Biochemist: The target is a nuclear transport factor 2 family protein from Sphingobium: MSREESAVEAIRNLKGRYFRVIDTKCFDELHDMLTEDAYFDLDDIVDRGPDGSILAPAQLAELFPGNQPAVVRGRADMVAFITAALSPVISIHHGFTPEIEVEGDSAKAIWPMEDIFFERAPPHGRIRQAYGHYVDVYRREGGVWRIAGQSLSFLHQRWFGKEGQAK

The starting nanobody, numbered sequentially along its chain, is: DVQLVESGGGLVQAGGSLGLSCAASGTTLRIFGAGWYRQAPGKQREMVATSNDLDLPDYADSAKGRFTISRDNAKNTVYLQMNSLKPEDTAVYYCNYFAAPGRGNLKLYWGQGTQVTVSS

Co-folded model of the target and the binder:
């Protein structure tokens, strides 16, 4: 196995482990999977307007002109954010065949993905399905590959009300 | 400059109720999550209730069925309604927010805390 093939396998295992860790809520394991300066670009995260309505990113930009894309910077804040975001839900993240490019101790990957959120309380109603891509950057530190950055972009989202109906 | 101010704490008898509030100030806020935590003397801070970026709650086992987290987005305020209070709920209660003021990055902000004392 070439050096590049070994790096690709390590990166595939790393991302698979990331999905398992966040979905099983073993959030303390994230600290060793991220570089100290890791970032999470959350630009496609839906936010709320002054009346409490959910806003798409374009609507958010109109109401709050001059806002920057939402980026969480630093390992500690990134772990804290992911923990708070996912602890209230049953989350299922699936990644699919990636495009991975390795250059020395750096790598980039594009992961087609889907996620599905359910309520934790029975009957575990569906909350949201989303489809899109992770665009990740990786760095090898002391022989270990870590996530140095993630950007999540959604092509499509479906929201569900009570009883699992689409909204 | 984001400031968090908790209020609503105090002394209450066992079986009673208290409502806590946590107001976030600032000209423009993008709030991505909020939580209530507590710390009793000699113990570590523990999660009580959280509300994520989808406004979905999670609760510690000790709080389920008794406490309710809610949010008034027009006021940038998060609430904790505490019912059926027990002496074990005595602690300093802290709120936190993940928020981005204006053009800033998302940060985790903490309030200074409010005392809740439940007498038997």
């Amino acid at each position: 196995m070439s050096r590049e093939e070994s790096a690709v396998e390590a990166i595939r295992n790393l991302k698979g482990r990331y999905f398992r860790v966040i979905d099983t809520k073993c959030f303390d394991e994230l600290h060793d999977m991220l570089t100290e300066d890791a970032y999470f670009d959350l630009d496609d995260i839906v936010d709320r307007g002054p009346d409490g309505s959910i806003l798409a990113p374009a609507q958010l930009a109109e109401l709050f002109p001059g806002n920057q894309p939402a980026v969480v910077r630093g390992r500690a804040d990134m772990v804290a954010f992911i923990t708070a975001a996912l602890s209230p839900v049953i989350s299922i993240h699936h990644g699919f065949t990636p495009e991975i490019e390795v250059e020395g101790d750096s790598a980039k990957a594009i992961w087609p993905m889907e996620d599905i959120f359910f309520e934790r309380a029975p009957p575990h109603g569906r909350i949201r399905q989303a489809y899109g891509h992770y665009v990740d950057v990786y760095r090898r530190e002391g022989g270990v590959w870590r996530i140095a950055g993630q950007s999540l972009s959604f092509l499509h989202q479906r929201w569900f009300g009570k009883e699992g109906q689409a909204k | 400059d984001v400031q968090l101010v908790e209020s609503g704490g105090g002394l209450v008898q066992a079986g009673g109720s208290l409502g806590l509030s946590c107001a976030a100030s600032g000209t423009t806020l993008r709030i991505f999550g909020a939580g209530w935590y507590r710390q009793a003397p000699g113990k570590q801070r523990e999660m009580v209730a959280t509300s994520n970026d989808l406004d979905l709650p999670d609760y510690a086992d000790s709080a389920k069925g008794r406490f309710t987290i809610s949010r008034d987005n027009a006021k940038n305020t998060v609430y904790l309604q505490m019912n059926s209070l027990k002496p074990e709920d005595t602690a300093v209660y802290y709120c936190n927010y993940f928020a981005a003021p204006g053009r800033g990055n998302l940060k985790l902000y903490w309030g200074q805390g409010t005392q809740v004392t439940v007498s038997s």

Where does it sit?

Structural biologist: Its CDR1 meets target loops around Asp47 and Phe64. CDR2 reaches from Ala85 and Pro88 to the strand residues Phe117 and Trp159, while CDR3 lies against the Val71 strand and the helix bearing Ala80 and Phe81. All structures and outcomes here are computed predictions, untested by experiment.

Biochemist: The nanobody's Phe98, in CDR3, rests on the target's Ala80 and Phe81. Does Phe98→Leu strengthen or weaken the complex?

Structural biologist: It is predicted to weaken it greatly, leaving no reliable binding mode. Leucine is still hydrophobic, so this helix probably needs the ring's broad, flat surface.

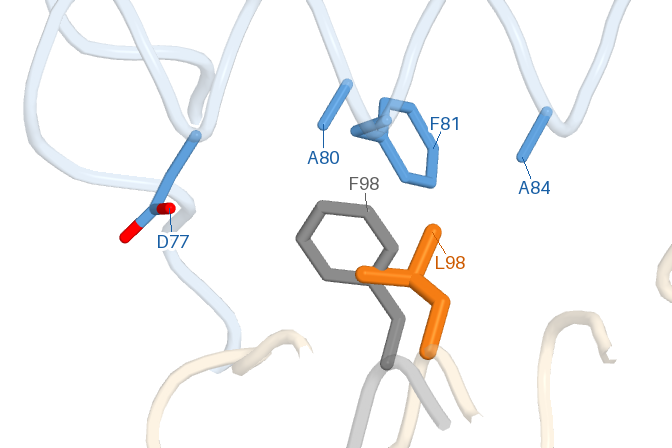
Phe98→Leu near target Ala80, Phe81 and Ala84, with the old side chain gray, the new one orange and target residues blue. Each close-up shows one of several predicted models, with close polar atoms joined by dashes; the text follows the consensus of the predictions, so the two can differ.

Biochemist: Leu108, in CDR3, only grazes the target's Ala80. Would Leu108→Asp mature affinity?

Structural biologist: No, predicted affinity erodes sharply, and the mutant's placement is uncertain. So slight a contact hardly explains that, though the target's nearby Asp77 might repel the new acid.

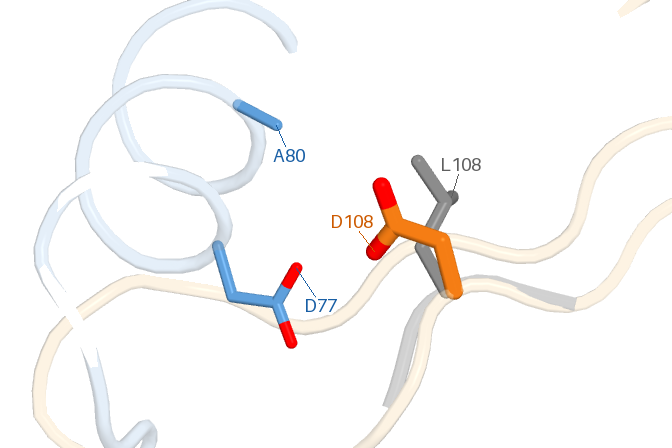
Leu108→Asp overlaid on the template's pose, near target Asp77 and Ala80.

Biochemist: Asn52, in CDR2, hydrogen-bonds to the backbone of target Ala85 and touches Pro88. Would Asn52→Tyr be preferred over the template?

Structural biologist: No, the template is expected to bind far better. The mutant finds no convincing position, probably because tyrosine is too bulky to replace a small amide so close to the target's backbone.

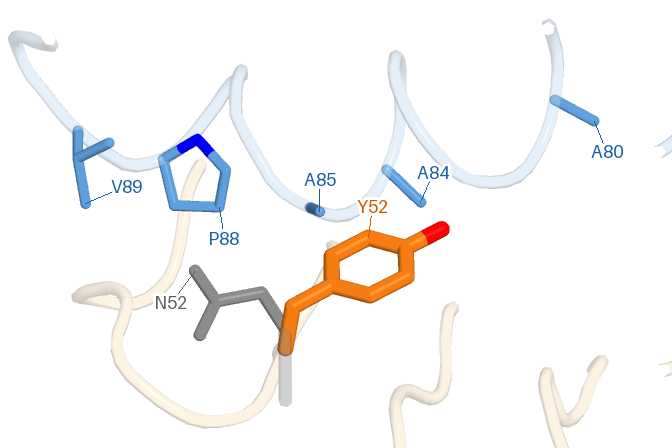
Asn52→Tyr overlaid on the template's pose, near target Ala84, Ala85 and Pro88.

Biochemist: Leu54, in CDR2, lies against the target's Phe117 and Trp159. Does Leu54→Phe strengthen or weaken the complex?

Structural biologist: Neither, in the prediction, so leucine stays. The ring keeps both partners and adds the target's Ile127, suggesting that either hydrophobic side chain serves.

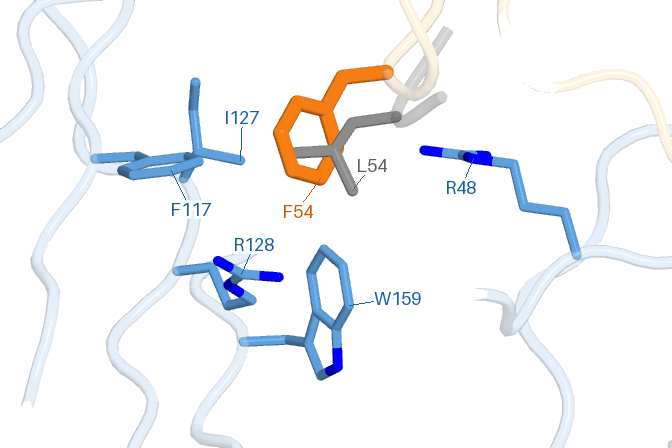
Leu54→Phe near target Phe117, Ile127 and Trp159.

Biochemist: Leu56, in CDR2, touches target Pro88 and Ile127, and Phe98 covers Ala80 and Phe81. Would Leu56→Ala with Phe98→Glu mature affinity?

Structural biologist: No, modelled affinity falls steeply, with no dependable pose. A charge against that nonpolar helix face is a plausible cause, but trimming Leu56 may also contribute.

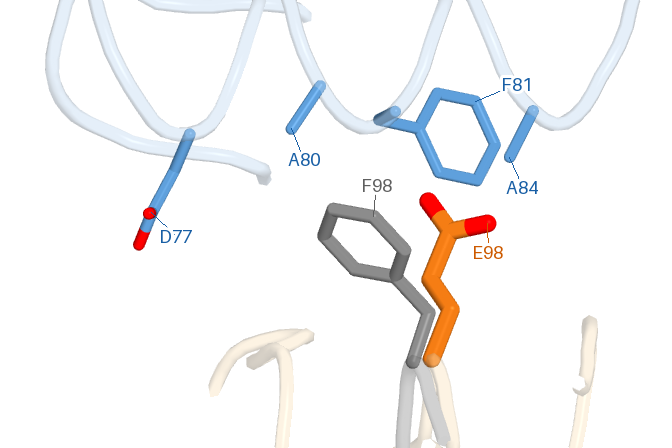
Phe98→Glu overlaid on the template's pose, near target Asp77, Ala80 and Phe81.

Biochemist: Leu106, in CDR3, makes a backbone-to-backbone hydrogen bond with target Val71 and contacts Val72. Would Leu106→Ile be preferred?

Structural biologist: Yes, it is predicted to bind better and becomes the template. It keeps those contacts and adds the target's Ala70. Beta-branched isoleucine favors an extended backbone, which may suit pairing with a strand.

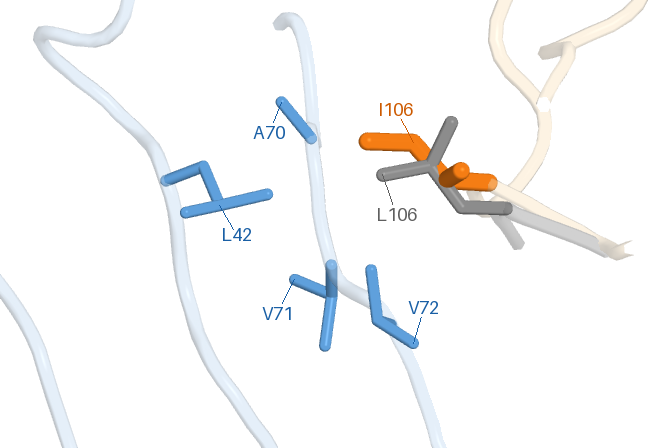
Leu106→Ile near target Ala70, Val71 and Val72.

Biochemist: Asp58, in CDR2, hydrogen-bonds to target Ser87 and touches Pro88. Does Asp58→Glu strengthen or weaken the complex?

Structural biologist: The model says it weakens it. Glutamate forms a salt bridge with the target's Arg120 and still touches Ser87, but loses the hydrogen bond and Pro88. The shorter acid apparently fits better.

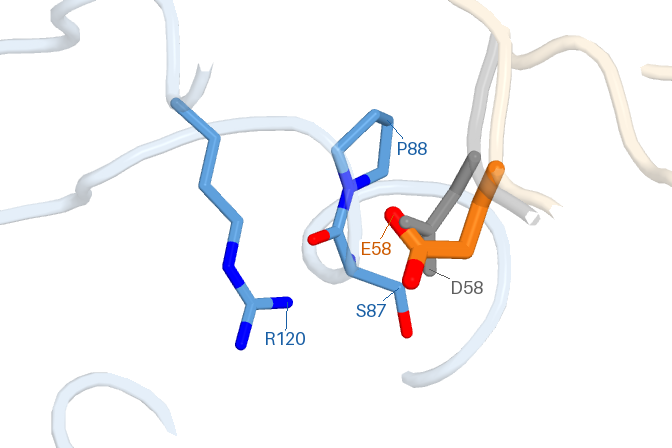
Asp58→Glu near target Ser87, Pro88 and Arg120.

Biochemist: In this template, Leu54 contacts target Trp159, and Leu108 brushes Asp77 and Ala80. Would Leu54→Arg with Leu108→Asp mature affinity?

Structural biologist: No, expected affinity drops heavily, and no trustworthy complex emerges. Leu108→Asp was already very damaging alone, so we cannot judge the arginine.

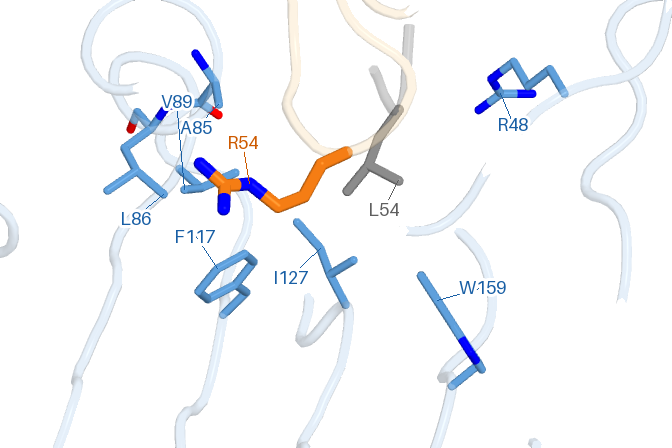
Leu54→Arg overlaid on the template's pose, near target Arg48, Phe117 and Trp159.

Biochemist: Pro57, in CDR2, just skims the target's Pro88. Would Pro57→Leu be preferred?

Structural biologist: No, neither is predicted to bind better, so proline stays. Leucine's contact is equally faint, suggesting this side chain matters little to the interface.

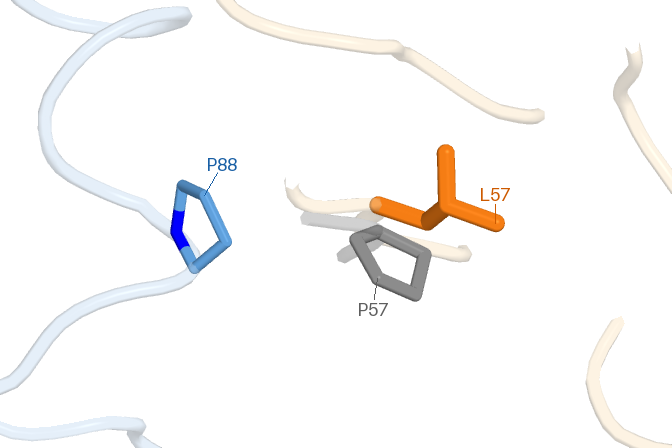
Pro57→Leu near target Pro88.

Biochemist: Asp58 has its hydrogen bond to target Ser87, while Gly102, in CDR3, has no lasting contact. Does Asp58→Asn with Gly102→Leu strengthen or weaken the complex?

Structural biologist: The pair is computed to weaken it. Asn58 stays against Ser87 and Pro88 without the hydrogen bond. Leu102 reaches the target's Phe64, but the nanobody's Arg103 leaves target Gly66. Losing either the charge or glycine's flexibility could be responsible.

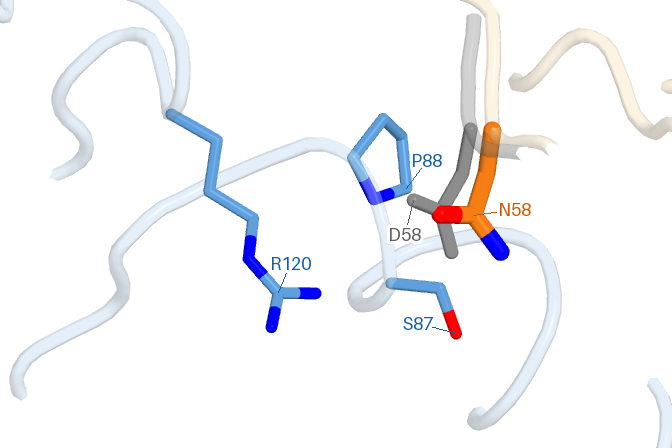
Asp58→Asn near target Ser87, Pro88 and Arg120.

Biochemist: Phe32, in CDR1, sits against the target's Phe81 in this template. Would Phe32→Lys mature affinity?

Structural biologist: No, predicted affinity erodes. Lysine forms a salt bridge with target Asp47, and the nanobody's Leu54 picks up target Val46, but these apparently cannot repay the lost aromatic packing.

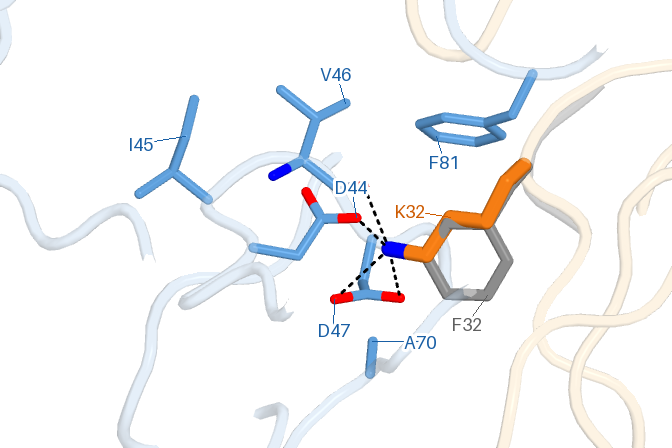
Phe32→Lys near target Val46, Asp47 and Phe81.

Biochemist: Asn52 bonds to the backbone of target Ala85, and Gly102 has no regular partner. Would Asn52→Tyr with Gly102→Arg be preferred?

Structural biologist: No, the model strongly favors the template and cannot place the mutant reliably. That matches Asn52→Tyr alone, so the arginine offers no rescue, and its own effect is unknown.

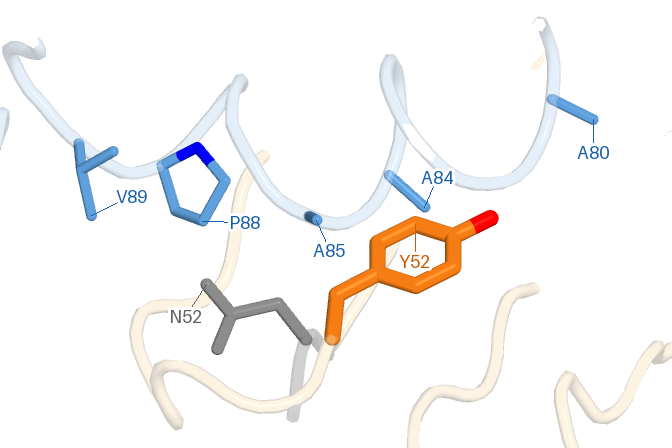
Asn52→Tyr overlaid on the template's pose, near target Ala84, Ala85 and Pro88.

Biochemist: In CDR2, Asp53 lightly touches target Arg48 and Ala85, and Leu56 rests on Pro88. Does Asp53→Phe with Leu56→Phe strengthen or weaken the complex?

Structural biologist: It is predicted to strengthen it, and this mutant becomes the template. Phe53 settles against the target's Ile45, Ala85 and Phe117. Phe56 spreads across Val89, Phe117, Glu119, Arg126, Arg128 and Trp159.

Nearby, the nanobody's Leu54 gains target Arg128, Asp55 makes a backbone hydrogen bond to Arg126, and Tyr59 meets Ala121, although Asp58 loses its bond to Ser87. The rings probably bury nonpolar surface that was poorly covered, but neither can take the credit alone.

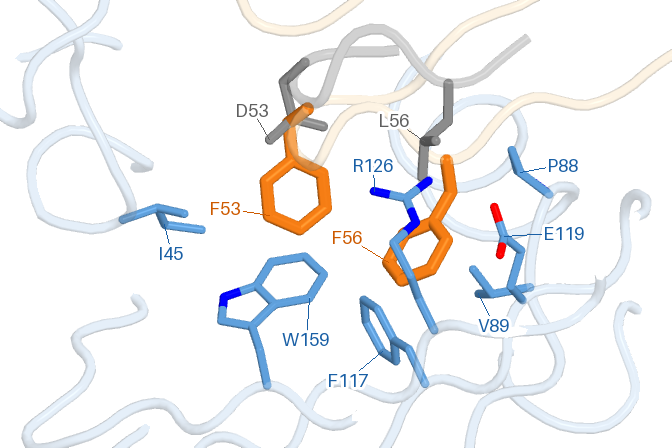
Asp53→Phe and Leu56→Phe near target Ile45, Val89, Phe117 and Trp159.

Biochemist: Leu29, in CDR1, makes only glancing contact with target Phe64. Would Leu29→Ile mature affinity?

Structural biologist: No, computed affinity stays about flat, and leucine is kept. Isoleucine also just grazes Phe64, so reshaping this side chain seems to offer little.

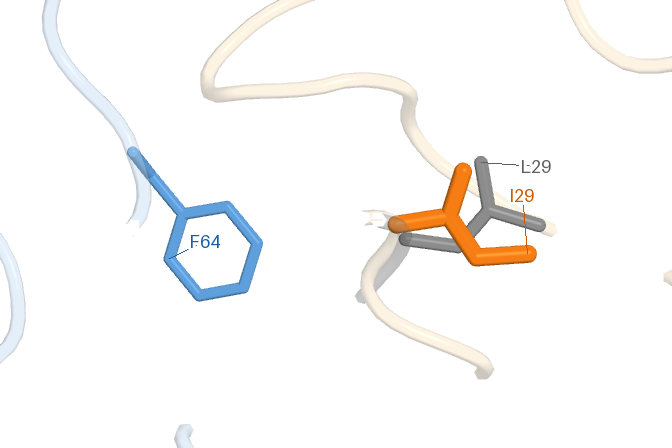
Leu29→Ile near target Phe64.

Biochemist: Arg30, in CDR1, forms salt bridges with target Asp43 and Asp47 and touches Leu60 and Phe64. Phe56 covers the patch around Phe117 and Trp159. Would Arg30→Pro with Phe56→Val be preferred?

Structural biologist: No, the template is expected to bind better. Pro30 holds no consistent contact, and Val56 reaches only the target's Pro88 and Val89. The nanobody shifts: Ile106 gains target Phe81, but Phe32 leaves Ala70, Phe53 leaves Ile45 and Leu54 leaves Arg128. Both mutations probably remove an anchor, though their shares cannot be separated.

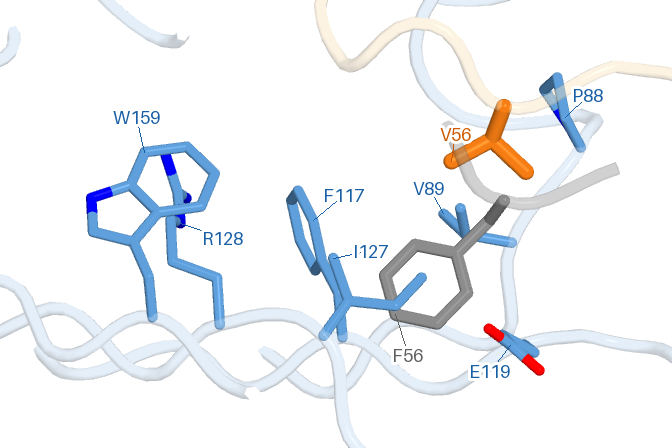
Phe56→Val near target Pro88, Val89, Phe117 and Trp159.

Biochemist: Which design is best overall?

Structural biologist: The one carrying Asp53→Phe, Leu56→Phe and Leu106→Ile, predicted with a confident interface to bind far better than the start: DVQLVESGGGLVQAGGSLGLSCAASGTTLRIFGAGWYRQAPGKQREMVATSNFLDFPDYADSAKGRFTISRDNAKNTVYLQMNSLKPEDTAVYYCNYFAAPGRGNIKLYWGQGTQVTVSS

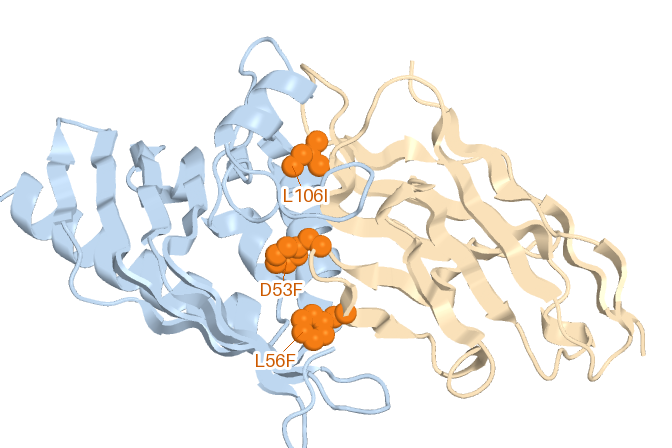
The final complex, with the target pale blue, the nanobody pale orange and side chains that differ from the start as orange spheres.

Biochemist: What does this target want from a binder?

Structural biologist: The predictions favor broad hydrophobic coverage. That means phenylalanines at nanobody positions 53 and 56, with a hydrophobic residue at 54, over the target's Phe117 and Trp159 patch. It also means rings at 32 and 98 against target Phe81, and isoleucine at 106 along the Val71 strand.

Around these, they favor a small amide at 52 for the target's Ala85 backbone and aspartate at 58, which pairs with target Arg120 in the final design. Arg30 probably helps by bridging to the target's Asp43 and Asp47.

They disfavor shrinking Phe98, a bulky ring at 52, an acid at 108, and new salt bridges bought at the cost of existing packing, as with Lys32 and Glu58.